Substitutions in a minibinder against a Trm112 family protein

The starting design was an 85-residue minibinder that lay against its target, a Trm112 family protein, through its second and third helices and the loop between them. All structures and binding outcomes here were computed, and none was measured.

Target sequence: MDKRLLDILCCPVSKTPIRPATRSELDSINRTVAAGQLVTVAGTPVTAKVAEALITVDRKVVYRVEDGIPVMLPEEGIGTLQIADFPHE

Starting binder: SRRERAEEIKNELREIVRELLKRNKEVDLKDFDEKFDALAEWFERAKEEIAFVSTIENYAENYGLELSAKDKKRLYELLEKLAAV

Folding the sequences together gives this model.
């Protein structure tokens, strides 16, 4: 991920700063994906494993990165309240 | 060529954003070109106009600037042209 891009991008909804999701956060997200329990803001099921993502610094919203390209559409956001074992940091 | 057209539109966008930020003389433009290049390169692949404009708004707001509806309209018009290249 381009660090210059990470320094300037923000959540398109709240303008909250973002950072790369950690391995622990990705593992938690993917356990919920595997359980079939995760939907986007639009209500679309998340069925594919998430290899890379960005997360707001308050850990509330995740945006997937596809082929090195962040998908920063508001409707594609993933709320972390859906994820029971989400890391607390 | 399409590459030359894209570069022209990106240069227009760059100068518009630079002028918007210069409304506050305290804005630090030292790394502006590098940050703009990264955002524009991302936009050419992602084509997500709302995220681009929200990013510029946030950057401007950090310096006490608020983009007008006219400012945003001008940005959206160029972004639509760039996405179409």
């Amino acid at each position: 991920m381009d660090k210059r891009l990470l320094d300037i991008l923000c959540c398109p909804v709240s303008k909250t700063p973002i950072r790369p999701a950690t391995r622990s956060e990705l593992d938690s997200i993917n356990r919920t994906v595997a359980a079939g329990q995760l939907v986007t803001v639009a209500g679309t099921p998340v069925t594919a494993k998430v290899a890379e993502a960005l997360i707001t610094v308050d850990r509330k919203v995740v945006y997937r990165v596809e082929d090195g390209i962040p998908v920063m559409l508001p409707e594609e956001g993933i709320g972390t309240l859906q994820i029971a074992d989400f890391p607390h940091e | 060529s399409r590459r030359e057209r894209a570069e022209e539109i990106k240069n227009e966008l760059r100068e518009i954003v630079r002028e918007l930020l210069k409304r506050n003389k305290e804005v630090d433009l030292k790394d502006f070109d590098e940050k703009f290049d990264a955002l524009a390169e991302w936009f050419e692949r992602a084509k997500e106009e709302i995220a681009f404009v929200s990013t510029i708004e946030n950057y401007a707001e950090n310096y006490g600037l608020e983009l007008s509806a006219k400012d945003k309209k001008r940005l959206y018009e160029l972004l639509e042209k760039l996405a179409a290249v």

On the binder's second helix, Glu34 and Ala38 rested against target Arg4, and Trp42 packed among target Leu5, Pro70 and Met72. Glu48, in the binder's loop, ran along target residues 71 to 73. The third helix covered target Ile8, Cys10, Pro12 and Lys15, with binder Glu61 forming a salt bridge to that lysine. Each round changed one residue of the reference, meaning the best design so far, and was judged against it.

1. E57P replaced a third-helix glutamate that lay against target Lys15. The variant was predicted to lose affinity and was set aside. It could not be docked with confidence, plausibly because proline lacks the amide hydrogen a helix needs and distorted this binding surface.

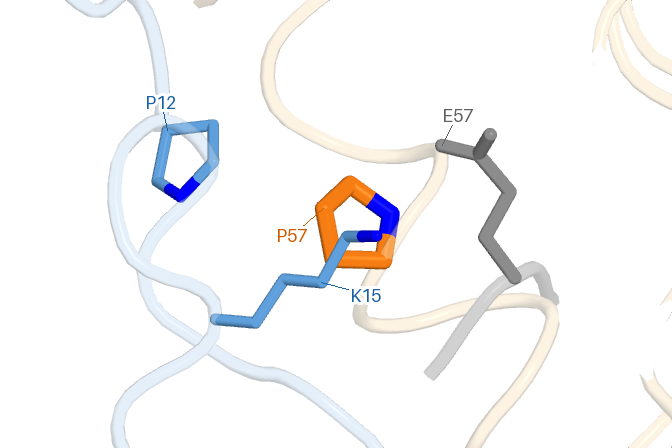
E57P overlaid on the earlier design's pose near target Pro12 and Lys15, with the old side chain gray, the new one orange and target residues blue. Here and below, any dashes link polar atoms that lie close in one sampled model; only those that persist from model to model count as bonds in the text.

2. I50E changed a third-helix isoleucine that had no consistent contact with the target. With this substitution, the modelled complex was far more stable, and it became the reference. Glu50 itself only grazed target Pro74, but binder Glu34 gained a backbone hydrogen bond to target Arg4, binder Lys35 met target Asp7, and binder Ala51 met target Met72. The benefit may have come from better overall seating, since the new residue's own contact explained little.

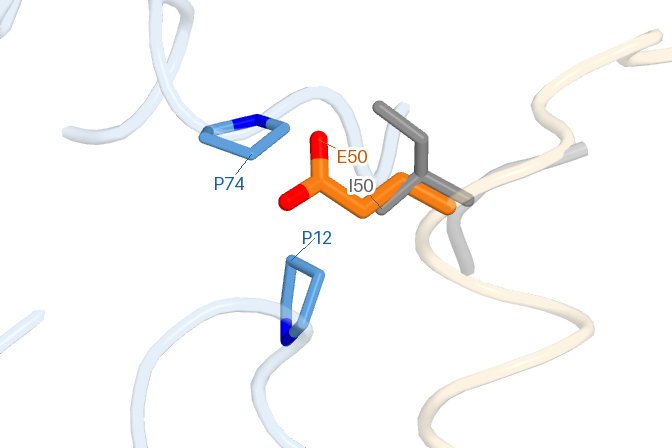
I50E, with target Pro12 and Pro74.

3. D37G removed a second-helix aspartate that just brushed target Arg4. Carrying it, the binder formed a predicted interaction about as strong as that of the reference, which was retained. Gly37 made no lasting contact, binder Glu34 lost its hydrogen bond, and binder Glu41 no longer sat near the like charge of target Asp2. The aspartate seemed dispensable, although small losses and gains may have cancelled.

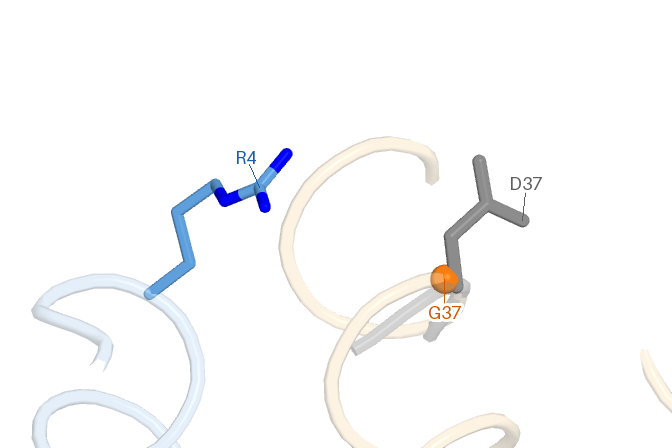
D37G, with target Arg4.

4. K35Y exchanged a second-helix lysine that packed against target Arg4, Asp7 and Ile8. The variant suffered a large loss of predicted affinity and was dropped. No reliable binding mode emerged. A rigid, uncharged ring was probably a poor replacement for a slender chain that could lie along the target helix and bring a positive charge near its aspartate.

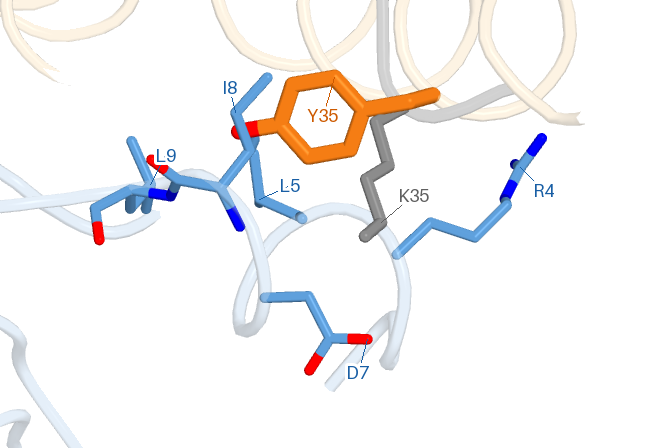
K35Y overlaid on the earlier design's pose, with target Arg4, Asp7 and Ile8.

5. E34A shortened the second-helix glutamate that had a backbone hydrogen bond to target Arg4. Once the binder acquired it, the computed complex was much less stable, so Glu34 stayed. Alanine scarcely reached the arginine. Binder Thr55 picked up target Leu9, but binder Lys35 left target Asp7 and the salt bridge from binder Glu61 to target Lys15 broke. Losing an acid beside the arginine may have shifted the whole binder; the hydrogen bond alone was an unlikely explanation, as it had also vanished in round 3.

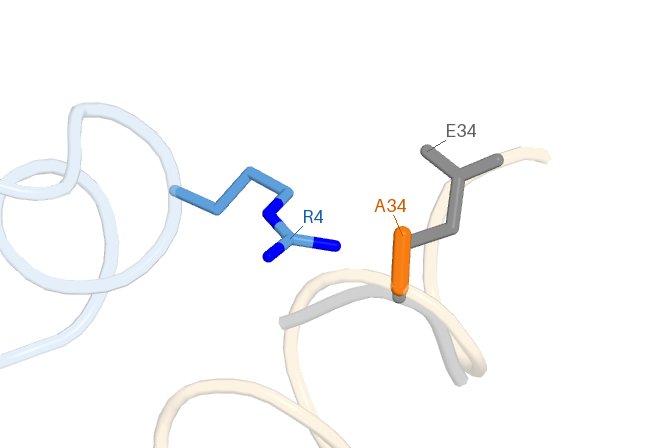
E34A, with target Arg4.

6. L39F enlarged a second-helix leucine in light contact with target Leu5, Ile8 and Leu9. The predicted interaction was far weaker than that of the reference, and the leucine was kept. The variant's placement was uncertain, so its contacts could not be read. Phenylalanine suited the hydrophobic surroundings chemically, but perhaps lacked room.

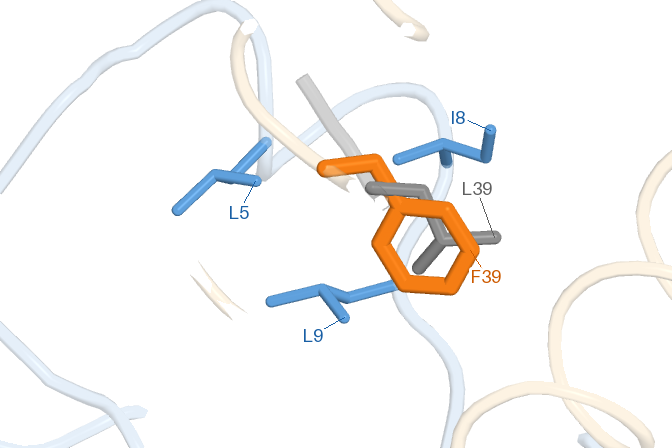
L39F, with target Leu5, Ile8 and Leu9.

7. T55I altered a third-helix threonine that rested on target Ile8. The variant lost a great deal of predicted affinity and was not carried forward. Ile55 touched both Ile8 and Leu9 of the target, so wider hydrophobic contact was not enough. The likely cost was extra bulk, together with the loss of a hydroxyl close to the target's backbone.

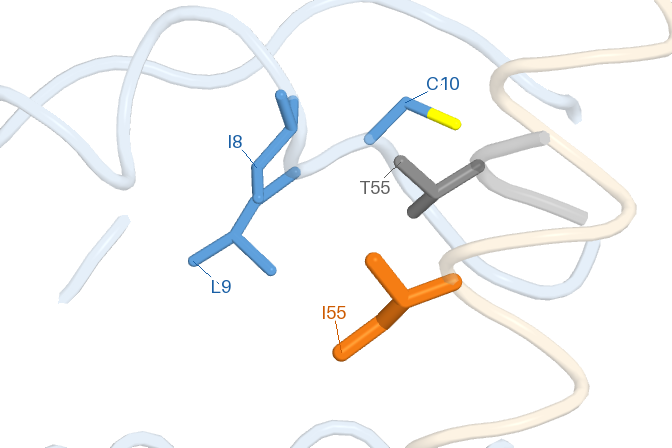
T55I, with target Ile8, Leu9 and Cys10.

8. E48L replaced the loop glutamate that lay along target Val71, Met72 and Leu73 and hydrogen-bonded to the Met72 backbone. With leucine there, the complex was expected to be far less stable, and the reference stood. No dependable pose was found. Despite the hydrophobic neighbours, the site probably needed a hydrogen-bond acceptor for the target's main chain, which a leucine side chain cannot supply.

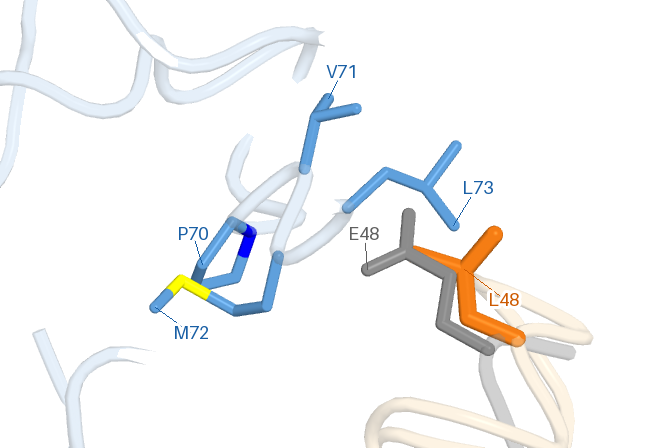
E48L, with target Pro70, Val71, Met72 and Leu73.

9. S54A took the hydroxyl off a third-helix serine that hydrogen-bonded to the backbone of target Pro12. Carrying it, the binder made a stronger predicted interaction, and this design, with Glu50 and Ala54, became the reference. Ala54 simply packed against the proline. A methyl group suits that nonpolar ring and alanine favors helices, which together may have outweighed the lost bond.

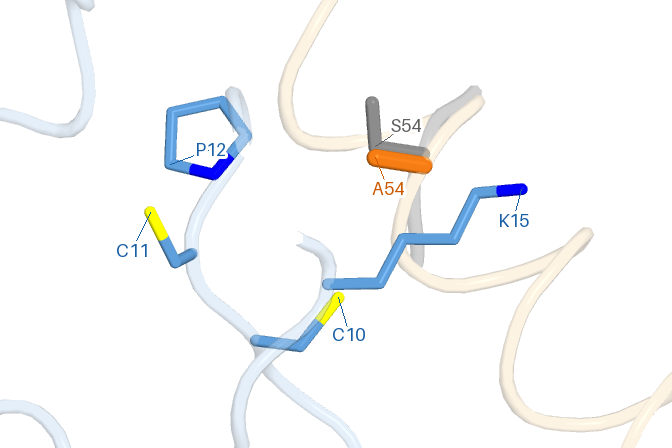
S54A, with target Cys10, Cys11, Pro12 and Lys15.

10. K35R put another basic residue in place of the lysine lying against target Arg4, Asp7 and Ile8. The variant's predicted affinity fell steeply, and it was discarded. Arg35 formed a salt bridge with Asp7 and still touched Ile8, but no longer packed on Arg4. Positive charge was apparently insufficient, and the broad guanidinium may have fitted badly beside the target's own arginine.

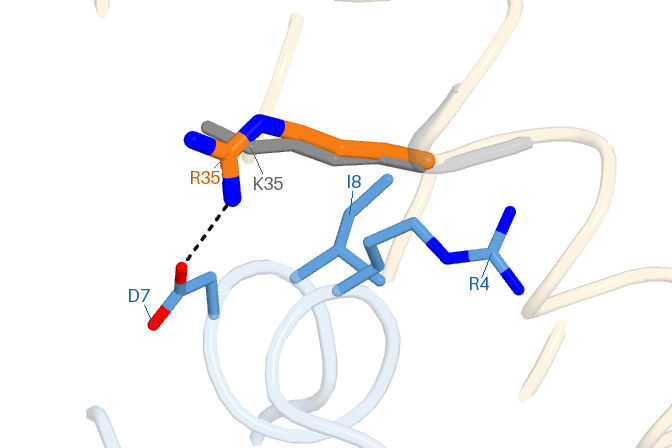
K35R, with target Arg4, Asp7 and Ile8.

11. K35Y was tried on the reference containing Ala54, where the lysine still touched target Arg4, Asp7 and Ile8. The modelled complex was again much less stable and lacked a trustworthy pose, so Lys35 remained. The failures of both tyrosine and arginine suggested that lysine's narrow, flexible shape mattered.

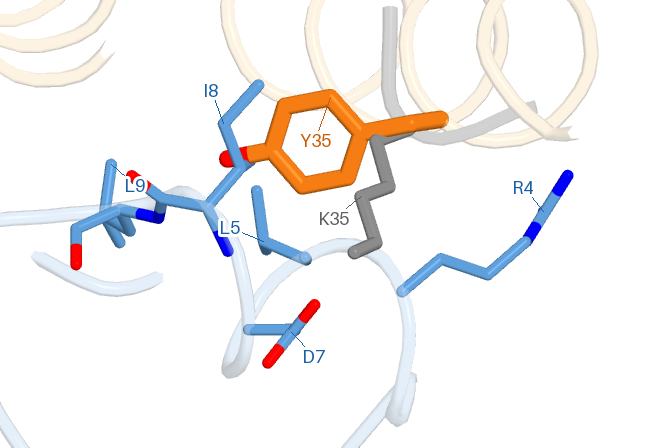
K35Y overlaid on the earlier design's pose, with target Arg4, Asp7 and Ile8.

12. E48L was also tried on this reference, in which the glutamate lay along target residues 71 to 73 and hydrogen-bonded to the backbones of both Met72 and Leu73. The computed interaction was far weaker, and the substitution was rejected. Once more the binder could not be placed reliably, consistent with Glu48 acting as a polar anchor.

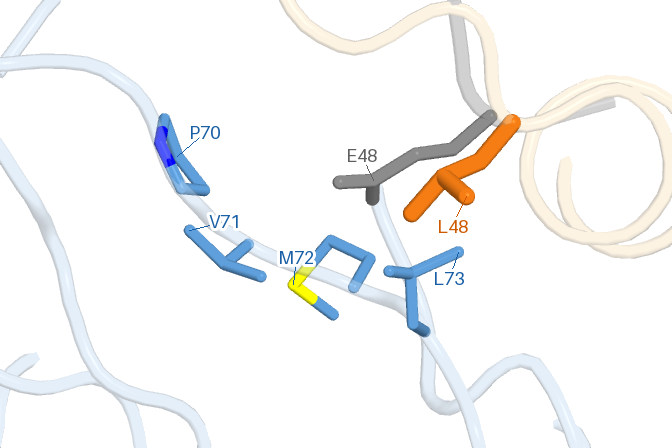
E48L overlaid on the earlier design's pose, with target Val71, Met72 and Leu73.

13. T55S removed a methyl group from the threonine resting on target Ile8. The variant gained predicted affinity and became the reference, adding Ser55 to Glu50 and Ala54. The serine hydrogen-bonded to the backbones of target Ile8 and Cys10 and packed against Ile8 and Leu9. Meanwhile, binder Glu57 lost a salt bridge to target Lys15, and binder Asn58 left target Cys10 and Lys15. Taken with round 7, this suggested a tight site where an unbranched side chain could bring its hydroxyl to the main chain.

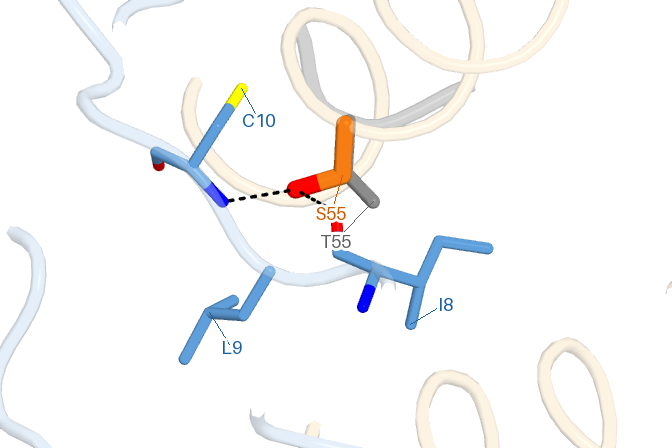
T55S, with target Ile8, Leu9 and Cys10.

14. E41L neutralized a second-helix glutamate sitting near the like charge of target Asp2. With it, the predicted complex was about as stable as before, and the reference was unchanged. Leu41 found no persistent partner, and binder Glu34 lost its hydrogen bond to target Arg4. Any repulsion was probably mild, or its relief was offset.

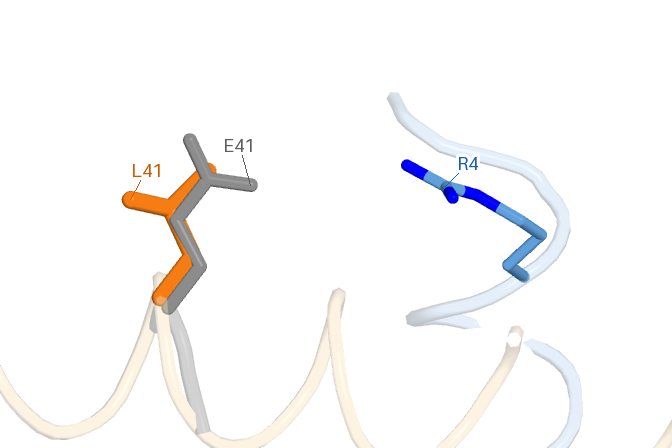
E41L, with target Arg4.

15. A46S added a hydroxyl to a second-helix alanine that grazed target Ile69 and Pro70. The binder's modelled interaction roughly matched that of the reference, so Ala46 was kept. Ser46 made only faint contact with Ile69, suggesting a peripheral position that accepted either small residue.

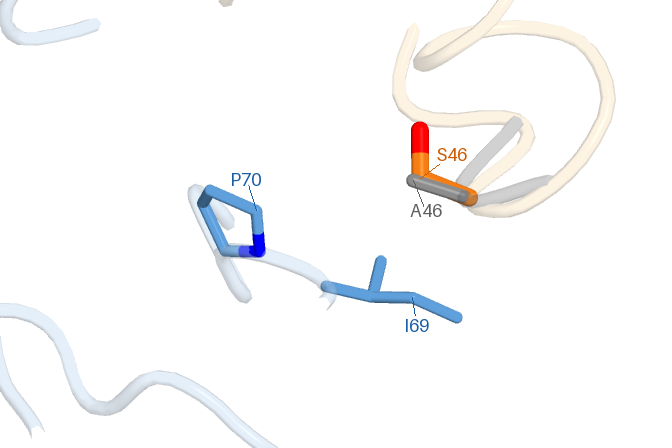
A46S, with target Ile69 and Pro70.

16. A54W put tryptophan in place of the alanine packed against target Pro12. The variant was predicted to lose much affinity and was not kept. Trp54 reached target Lys15 as well as Pro12, but binder Ala51 lost contact with target Met72. The large ring probably propped the third helix away from the surface.

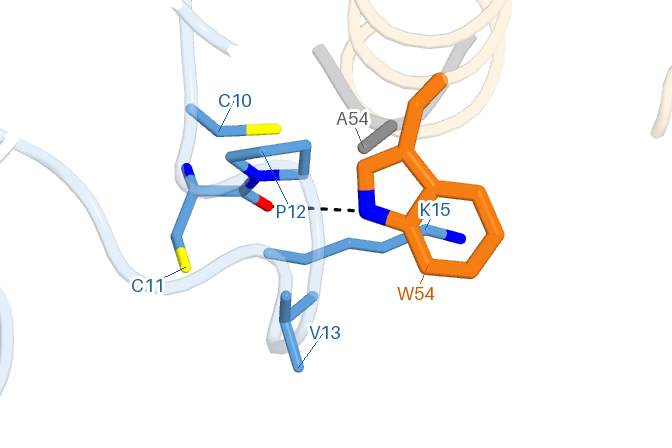
A54W, with target Pro12, Val13 and Lys15.

The best design overall was that of round 13, I50E+S54A+T55S. It was predicted to bind far better than the starting design, with a confidently modelled interface.

Final binder: SRRERAEEIKNELREIVRELLKRNKEVDLKDFDEKFDALAEWFERAKEEEAFVASIENYAENYGLELSAKDKKRLYELLEKLAAV

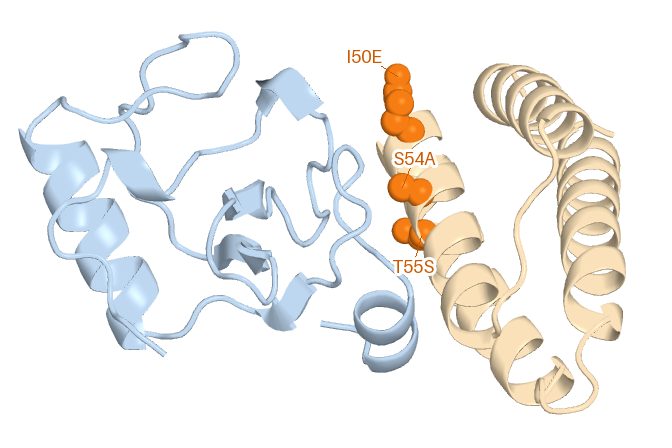
The final complex, with the target pale blue, the binder pale orange and the side chains that differ from the start as orange spheres.

The predictions favored a binder that covered the target's hydrophobic patch closely and supplied polar partners for its exposed backbone. Binder Trp42, never varied, lay among target Leu5, Leu9, Pro70 and Met72, while binder Glu48 and Ser55 hydrogen-bonded to the main chain on either side. The third helix did best with small residues facing the target: alanine at 54 against Pro12 and serine at 55 against Ile8. Glutamate was preferred to isoleucine at 50, apparently for indirect reasons. Along the target's N-terminal helix, the preferred binder residues were Glu34, Leu39 and Lys35, the last forming a salt bridge with target Asp7 in the final model.

The models argued against extra bulk at binder positions 35, 39, 54 and 55, against trading the acids at 34 and 48 for nonpolar residues, and against proline at 57. Positions 37, 41 and 46 tolerated the substitutions tried without benefiting. A new contact was a poor guide by itself, as Arg35, Trp54 and Ile55 each made one while sharply lowering predicted affinity.